# Side-chain changes in a minibinder against Hb2

Target, anaerobic nitrite reductase Hb2 from Phaseoleae: MTTTLERGFSEEQEALVVKSWNVMKKNSGELGLKFFLKIFEIAPSAQKLFSFLRDSTVPLEQNPKLKPHAVSVFVMTCDSAVQLRKAGKVTVRESNLKKLGATHFRTGVANEHFEVTKFALLETIKEAVPEMWSPAMKNAWGEAYDQLVDAIKSEMKPPSS

Starting minibinder, 63 residues: NSSEESSAKGIRKSLLALYFFNFMQQLESKGFSKEEIKSKLREEGKYFDEPELAEQIISILDN

In silico complex, binder last:
């Protein structure tokens, strides 16, 4: 009998995420920048919509404002995903809330937009810790990210219809 | 100004949703009051031209 409740995120998955995050946060400056660069490779127009990048003439990789901001977002995202799991807010019912949240989150953000960010995150992790990378690691971080996104969506007010 | 521009706006919003949520959690951990957190989130929403997204994150504090 396992001591871990099966909530779509196992004790093994939690250990993978925690261990890899502890390794990666030592290099969060470089990884934060890589994370944003991957997003902008997928969606180049998105960089123009960030106020601190809008009028920049320097190469993106050399923009002195990008790295601190990217690091802040990357670290906050990863820490929040890890901490949300530890807070025990994810249950079997959380996966149902995921589906409900996705159906009702209509403020102009669709699931495919979060999937682009998820892809960039997973590729960043893959490159950061290649000796720890595996299908199990990919699934663990993907699920942690999905649950963070679903918590955001399920706590937001959906359109009345 | 096509589906690529629409995707870019959505990606920006997804990053901002994660940012606002984490911003809120960081302030909670530092002991800011709910009213201070709401005020700071509203300022962030105006700065990024996403006041409605910020209000949605704010509603989490009221739950």
């Amino acid at each position: 009998m396992t001591t871990t409740l099966e909530r779509g995120f196992s004790e093994e998955q939690e250990a993978l995420v925690v261990k890899s995050w502890n390794v990666m946060k030592k290099n969060s400056g470089e990884l934060g920048l890589k994370f944003f660069l991957k997003i902008f490779e997928i969606a180049p127009s998105a960089q123009k919509l960030f106020s601190f990048l809008r009028d920049s003439t320097v190469p993106l990789e050399q923009n002195p404002k990008l790295k601190p901001h990217a690091v802040s977002v990357f670290v906050m995202t990863c820490d929040s995903a890890v901490q949300l799991r530890k807070a025990g807010k994810v249950t079997v019912r959380e996966s149902n809330l995921k589906k409900l949240g996705a159906t009702h989150f209509r403020t102009g953000v669709a699931n495919e937009h979060f999937e682009v960010t998820k892809f960039a995150l997973l590729e960043t992790i893959k490159e950061a810790v290649p000796e720890m990378w595996s299908p199990a690691m990919k699934n663990a971080w993907g699920e942690a990210y999905d649950q963070l996104v679903d918590a955001i969506k399920s706590e937001m007010k959906p359109p009345s219809s | 100004n096509s589906s690529e521009e629409s995707s870019a706006k959505g990606i920006r919003k997804s990053l901002l949703a994660l940012y606002f949520f984490n911003f809120m959690q960081q302030l909670e951990s530092k002991g800011f009051s709910k009213e201070e957190i709401k005020s700071k989130l509203r300022e962030e929403g105006k700065y990024f031209d996403e006041p409605e997204l910020a209000e949605q994150i704010i509603s989490i504090l009221d739950n």

The binder met the target mainly through helix 1. Binder A8, K9 and R12 lay along target S45, A46, L49 and F50, while binder I11, S14 and L15 reached target V116, V109, I39, F50 and T117. Farther along, binder L18 rested on target L148, and binder Y19 and N22 on target M76.

All structures and outcomes here were predicted by modelling, and none was checked by experiment. Each trial changed the best design so far and was compared with it.

## Helix 1 and the neighbouring helices

Trial 1 made E4T/S7L/L18Y, all in helix 1, and ranked lower. Binder E4 and S7 had only grazed target S45 and H113, whereas binder L18 had packed against target L148. The variant could not be placed reliably. A larger, more polar tyrosine may have fitted badly at position 18, but its effect could not be separated from the other changes.

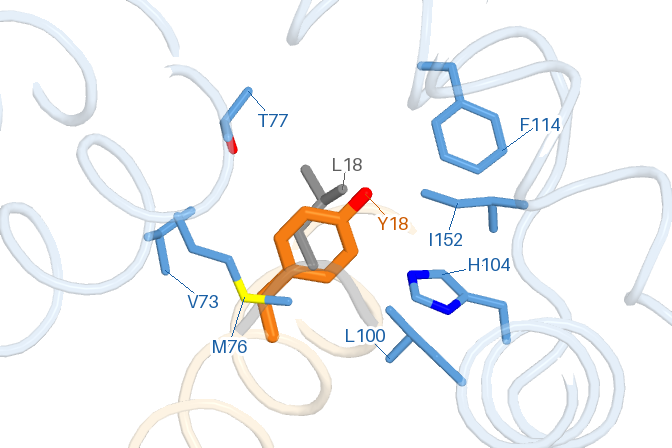
L18Y is shown with the old side chain gray, the new one orange, and target residues including T77, F114 and I152 blue. Dashes in these pictures mark polar contacts in a single prediction; the text goes by what most predictions agree on, which may be fewer bonds.

Trial 2, N22F/Y47E, gave a large predicted gain and was carried forward. In helix 1, binder N22 had touched target M76 and hydrogen-bonded to S80; the phenylalanine packed against both and reached target L148 and I152. In helix 2, binder Y47 had skimmed target S51, whereas the glutamate hydrogen-bonded to target H69. The pose also shifted, bringing binder E4 against target S45 and binder L15 against target F35. Both nonpolar burial and new hydrogen bonding plausibly helped.

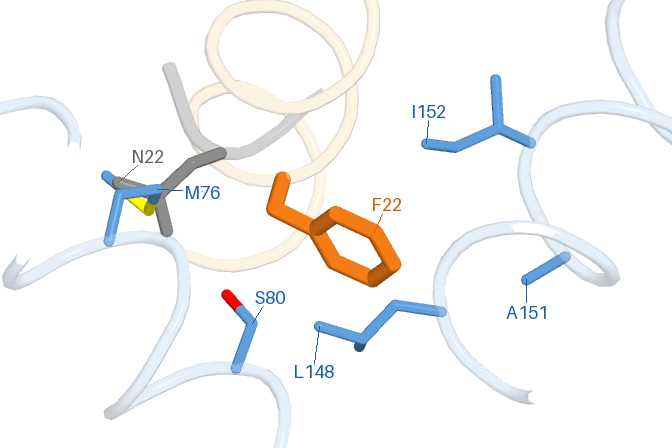
N22F is shown with target M76, S80, L148, A151 and I152.

Trial 3 introduced E4Y/R12F/F48I and ranked far lower. Binder E4 had hydrogen-bonded to target S45, and binder R12 to the backbone of target L49. In helix 2, binder F48 had nestled among target F50, F52, H69 and V73. No dependable pose emerged, so lost hydrogen bonds and the missing ring at position 48 remained only possible causes.

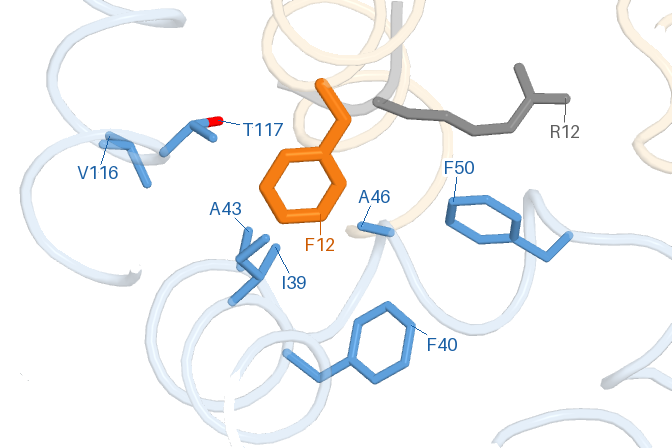
R12F is overlaid on the earlier design's pose, near target F40, A46 and F50.

In trial 4, E4V/F23R/L53W produced a much poorer predicted binder. Valine lost the glutamate's hydrogen bonds to target S45. Arginine at 23 still lay against target M76, putting a charge beside a nonpolar side chain, and the tryptophan in helix 3 newly reached target T107. Binder E47 also lost its hydrogen bond to target H69. The added packing apparently could not offset these costs.

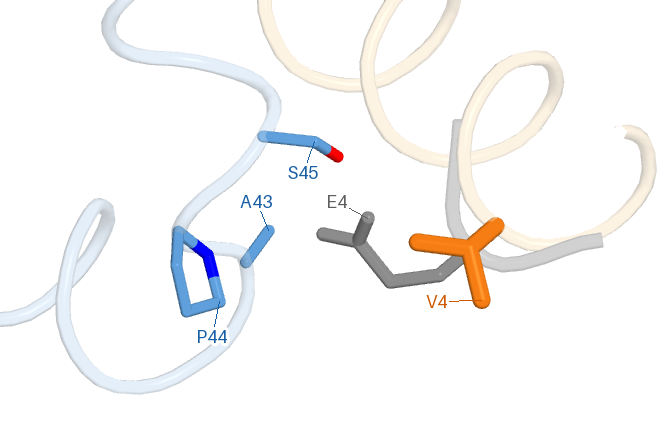
E4V is shown beside target A43, P44 and S45.

Trial 5, E4D/L18W, brought a large predicted loss. Binder E4 had been bonded to target S45, and binder L18 had fitted among target T77, Y145 and I152. The variant's placement was uncertain. As in trial 1, a bulky aromatic at 18 accompanied a loss, suggesting limited room, although both trials also changed position 4.

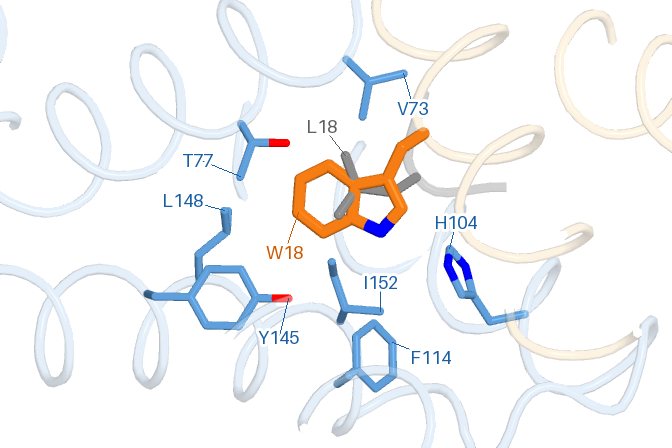
L18W is shown among target T77, F114, Y145, L148 and I152.

Trial 6 made R12W/Q26R, ranked about the same and was not kept. Tryptophan gave up the hydrogen bond to the backbone of target L49 but spread over target F36 and F40 as well as L49 and F50. Position 26 exchanged packing on target M76 for a hydrogen bond to target S80. With other contacts both appearing and disappearing, the trades may have cancelled. Arginine at 12 seemed replaceable.

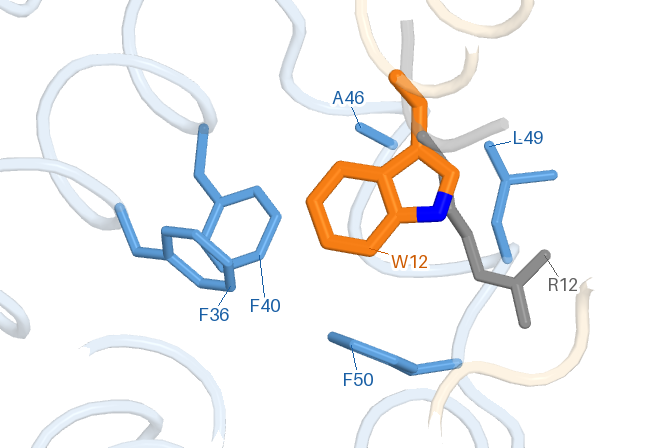
R12W is shown with target F36, F40, A46, L49 and F50.

With F21I/F23L, trial 7 ranked lower. Binder F21 had covered target A151, I152 and E155; isoleucine kept target I152 and met L100, but left the others. Leucine at 23 still touched target M76. Both replacements were hydrophobic, so the loss suggested that the breadth or shape of at least one ring mattered.

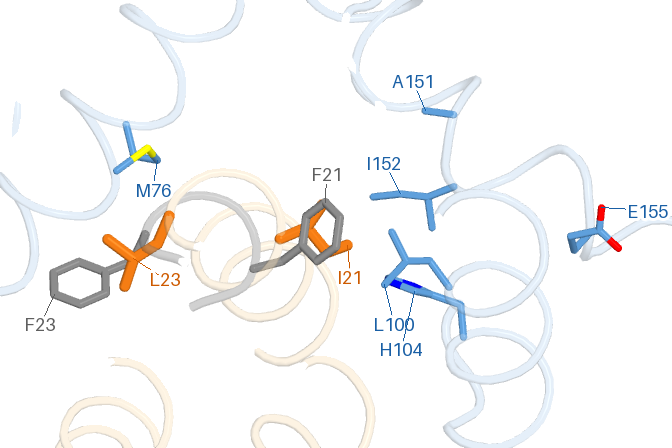
F21I/F23L is shown with target M76, L100, A151, I152 and E155.

Trial 8 tried G10Y/Y19N, a much poorer predicted binder. Binder G10 had lain just within reach of target H113, and binder Y19 had spanned target S72, V73 and M76. The new contacts could not be assigned with confidence. Asparagine may have been too short and polar to replace the ring, or tyrosine too large for the glycine's place.

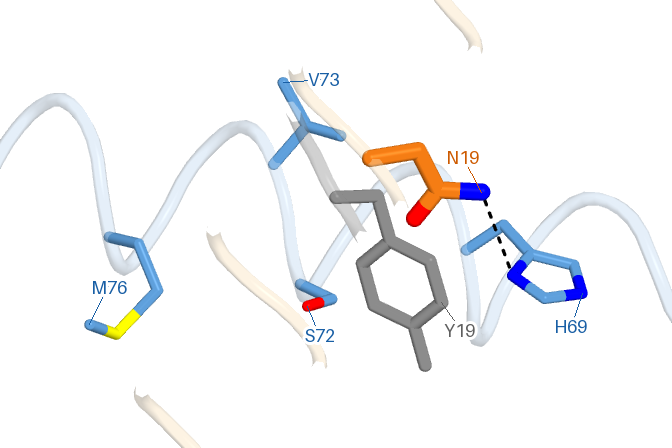
Y19N is shown with target H69, S72, V73 and M76.

## Helix 3 and the middle of helix 1

Trial 9 changed helix 3 with L53R/I60A and ranked far lower. Binder I60 had packed against target E155, while alanine only brushed target K99. Binder L53 had lacked a consistent partner, and arginine made only glancing contact with target H104 and F105. Removing these hydrophobic side chains may have loosened the interface edge or the binder's own helical packing.

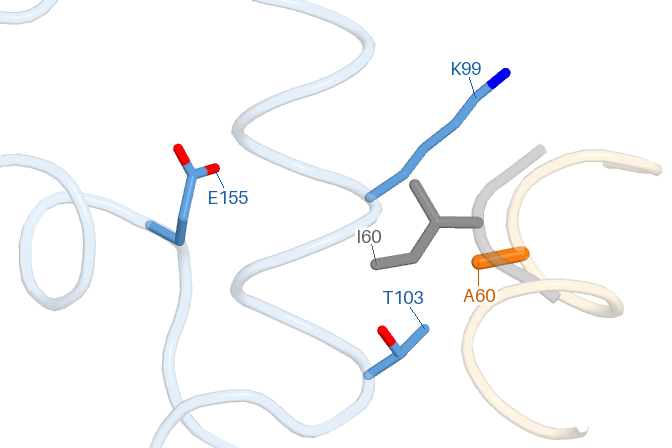
I60A is shown with target K99, T103 and E155.

Trial 11 aside from its predecessor is treated below; trial 10, Q26I/F48Y, was a large predicted loss. Binder Q26 had rested on target M76, and binder F48 among target F50, F52, H69 and V73. The variant had no trustworthy pose. An added hydroxyl may have suited that largely nonpolar site poorly, and a β-branched isoleucine may have fitted awkwardly in helix 1.

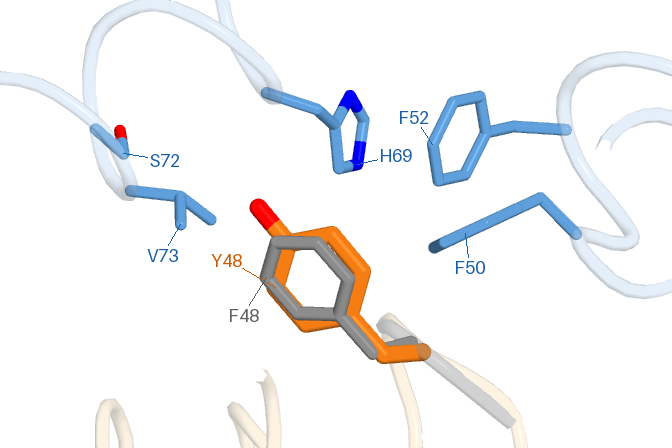
F48Y is overlaid on the earlier design's pose, among target F50, F52, H69 and V73.

Trial 11 made S7E/S14A and ranked higher, becoming the best design so far. Binder S7 had scarcely reached target H113, whereas the longer glutamate hydrogen-bonded to it. Alanine at 14 kept the serine's packing against target H113 and F114. Alanine favors helices and spares the burial of a hydroxyl, so either change could have contributed.

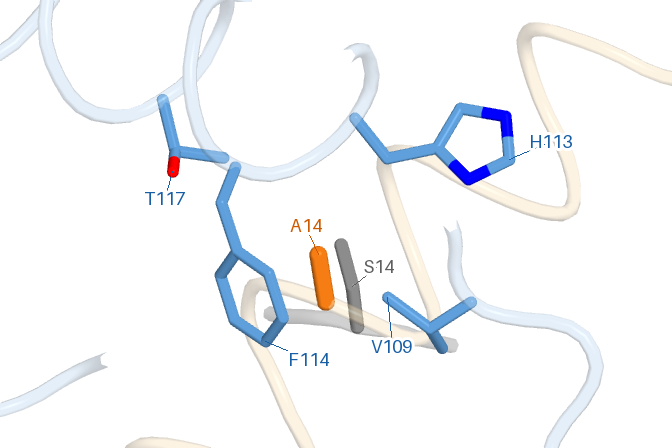
S14A is shown with target V109, H113, F114 and T117.

In trial 12, A17L/M24R left the ranking essentially unchanged and was not carried forward. Binder A17 had lightly touched target I152 and M156, and leucine packed against target T107 and I152. Position 24, previously without a lasting contact, formed a salt bridge with target E155. These favorable-looking contacts did not explain the lack of a gain.

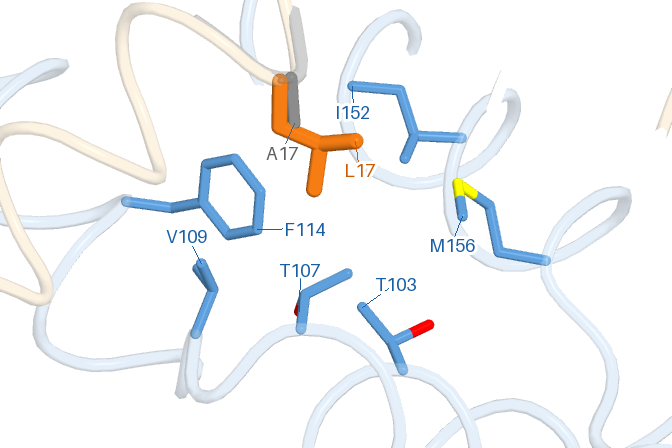
A17L is shown with target T107, F114, I152 and M156.

## The faces toward target S45, H113 and M76

Trial 13, K9S/A14R/K34E, ranked far lower. Binder K9 had leaned on target L49, and binder A14 on target H113 and F114, while binder K34 in helix 2 had no regular target contact. The variant could not be positioned with confidence. Crowding by arginine where serine and alanine had fitted was a plausible cause, though it was not tested alone.

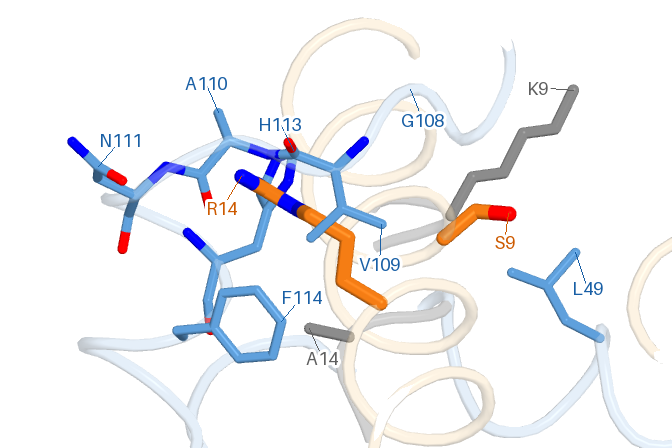
A14R/K9S is overlaid on the earlier design's pose, near target L49, V109, H113 and F114.

Trial 14 combined A8L/F48L/N63L and gave a much poorer predicted binder. Binder A8 had sat against target S45 and A46, and binder F48 against target F50, H69 and V73; the binder's terminal N63 had no stable partner. The resulting pose was unreliable. Leucine may have been too big at 8 or a poor substitute for the ring at 48.

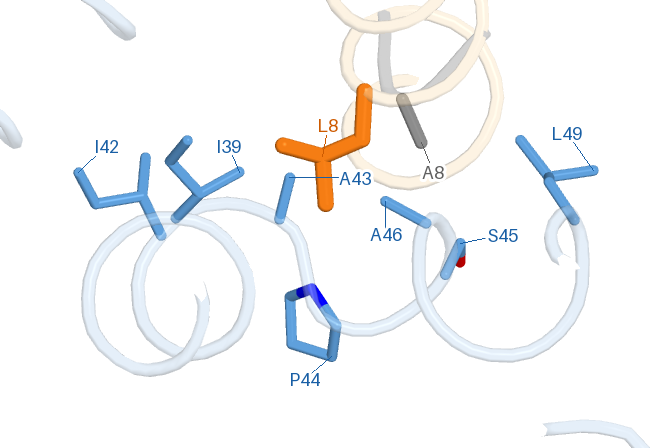
A8L is overlaid on the earlier design's pose, near target A43, S45, A46 and L49.

Trial 15, E4D/A8G/E28D, was a predicted loss. Binder E4 by then only grazed target S45, to which the aspartate made a hydrogen bond through its backbone. Glycine reduced the alanine's packing on target S45 and A46 to faint contact, and position 28 stayed off the interface. Losing the methyl group at 8 may have cost both packing and helix stability.

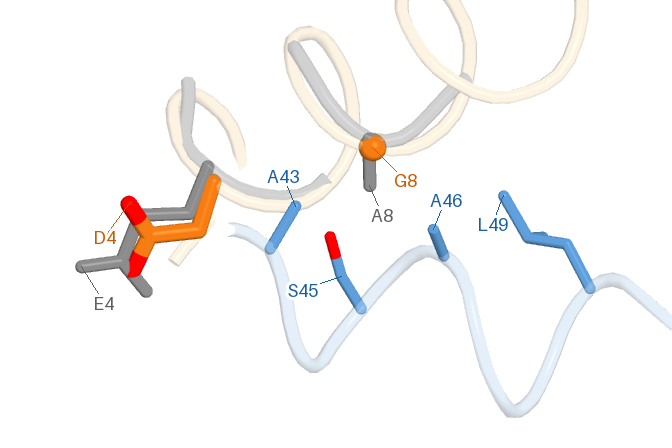
A8G/E4D is shown with target A43, S45, A46 and L49.

Trial 16 made R12M/F22E/Q26F, ranked higher and was kept. Methionine lost the hydrogen bond to the backbone of target L49, but added target F36 and A46 to the packing on L49 and F50. Glutamate at 22 left target L148 and I152, stayed against M76 and S80, and hydrogen-bonded to target T77; binder L18 now met target L148. Phenylalanine replaced glutamine against target M76. Better nonpolar matching at 12 and 26 may have helped, as may the new hydrogen bond, but no change was isolated.

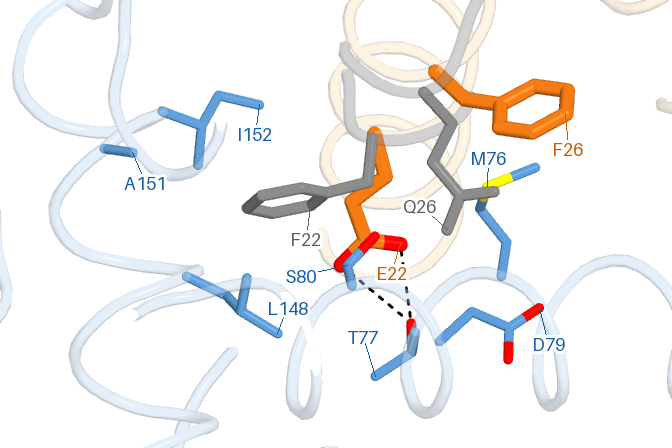
F22E/Q26F is shown with target M76, T77, S80, L148 and I152.

## The whole interface

The overall best design came from trial 16. It carried S7E/R12M/S14A/N22E/Q26F/Y47E, ranked far higher than the start and had a confidently predicted interface.

Final sequence: NSSEESEAKGIMKALLALYFFEFMQFLESKGFSKEEIKSKLREEGKEFDEPELAEQIISILDN

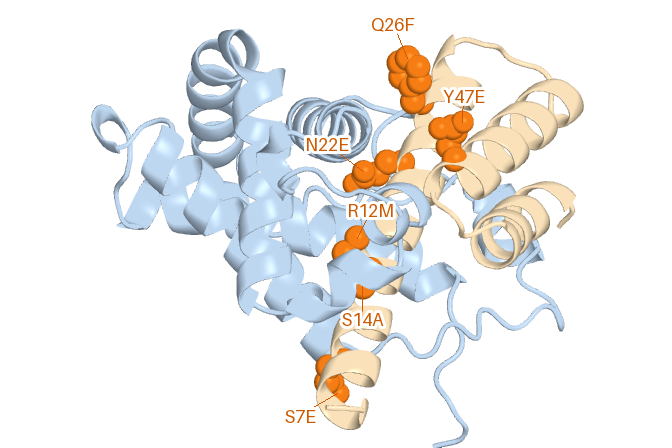
The final complex is shown with the target pale blue, the binder pale orange and side chains that differ from the start as orange spheres.

The predictions favored a largely hydrophobic helix 1. Binder I11, M12 and L15 covered the patch around target F36, F50 and V116, binder L18 and F21 met target L148 and I152, and binder Y19, F23 and F26 gathered around target M76. Small residues suited positions 8 and 14, and phenylalanine suited 48 beside target H69 and V73. Glutamates at 7 and 47 supplied hydrogen bonds to target H113 and H69. Position 22 accommodated either a packing phenylalanine or a glutamate bonded to target T77.

The predictions disfavored designs with large aromatics at 18, leucine or glycine at 8, arginine at 14, replacements for the rings at 19, 21, 23 or 48, or loss of the binder's L53 and I60. Each of these changes came with others, so they are best read as cautions about those positions.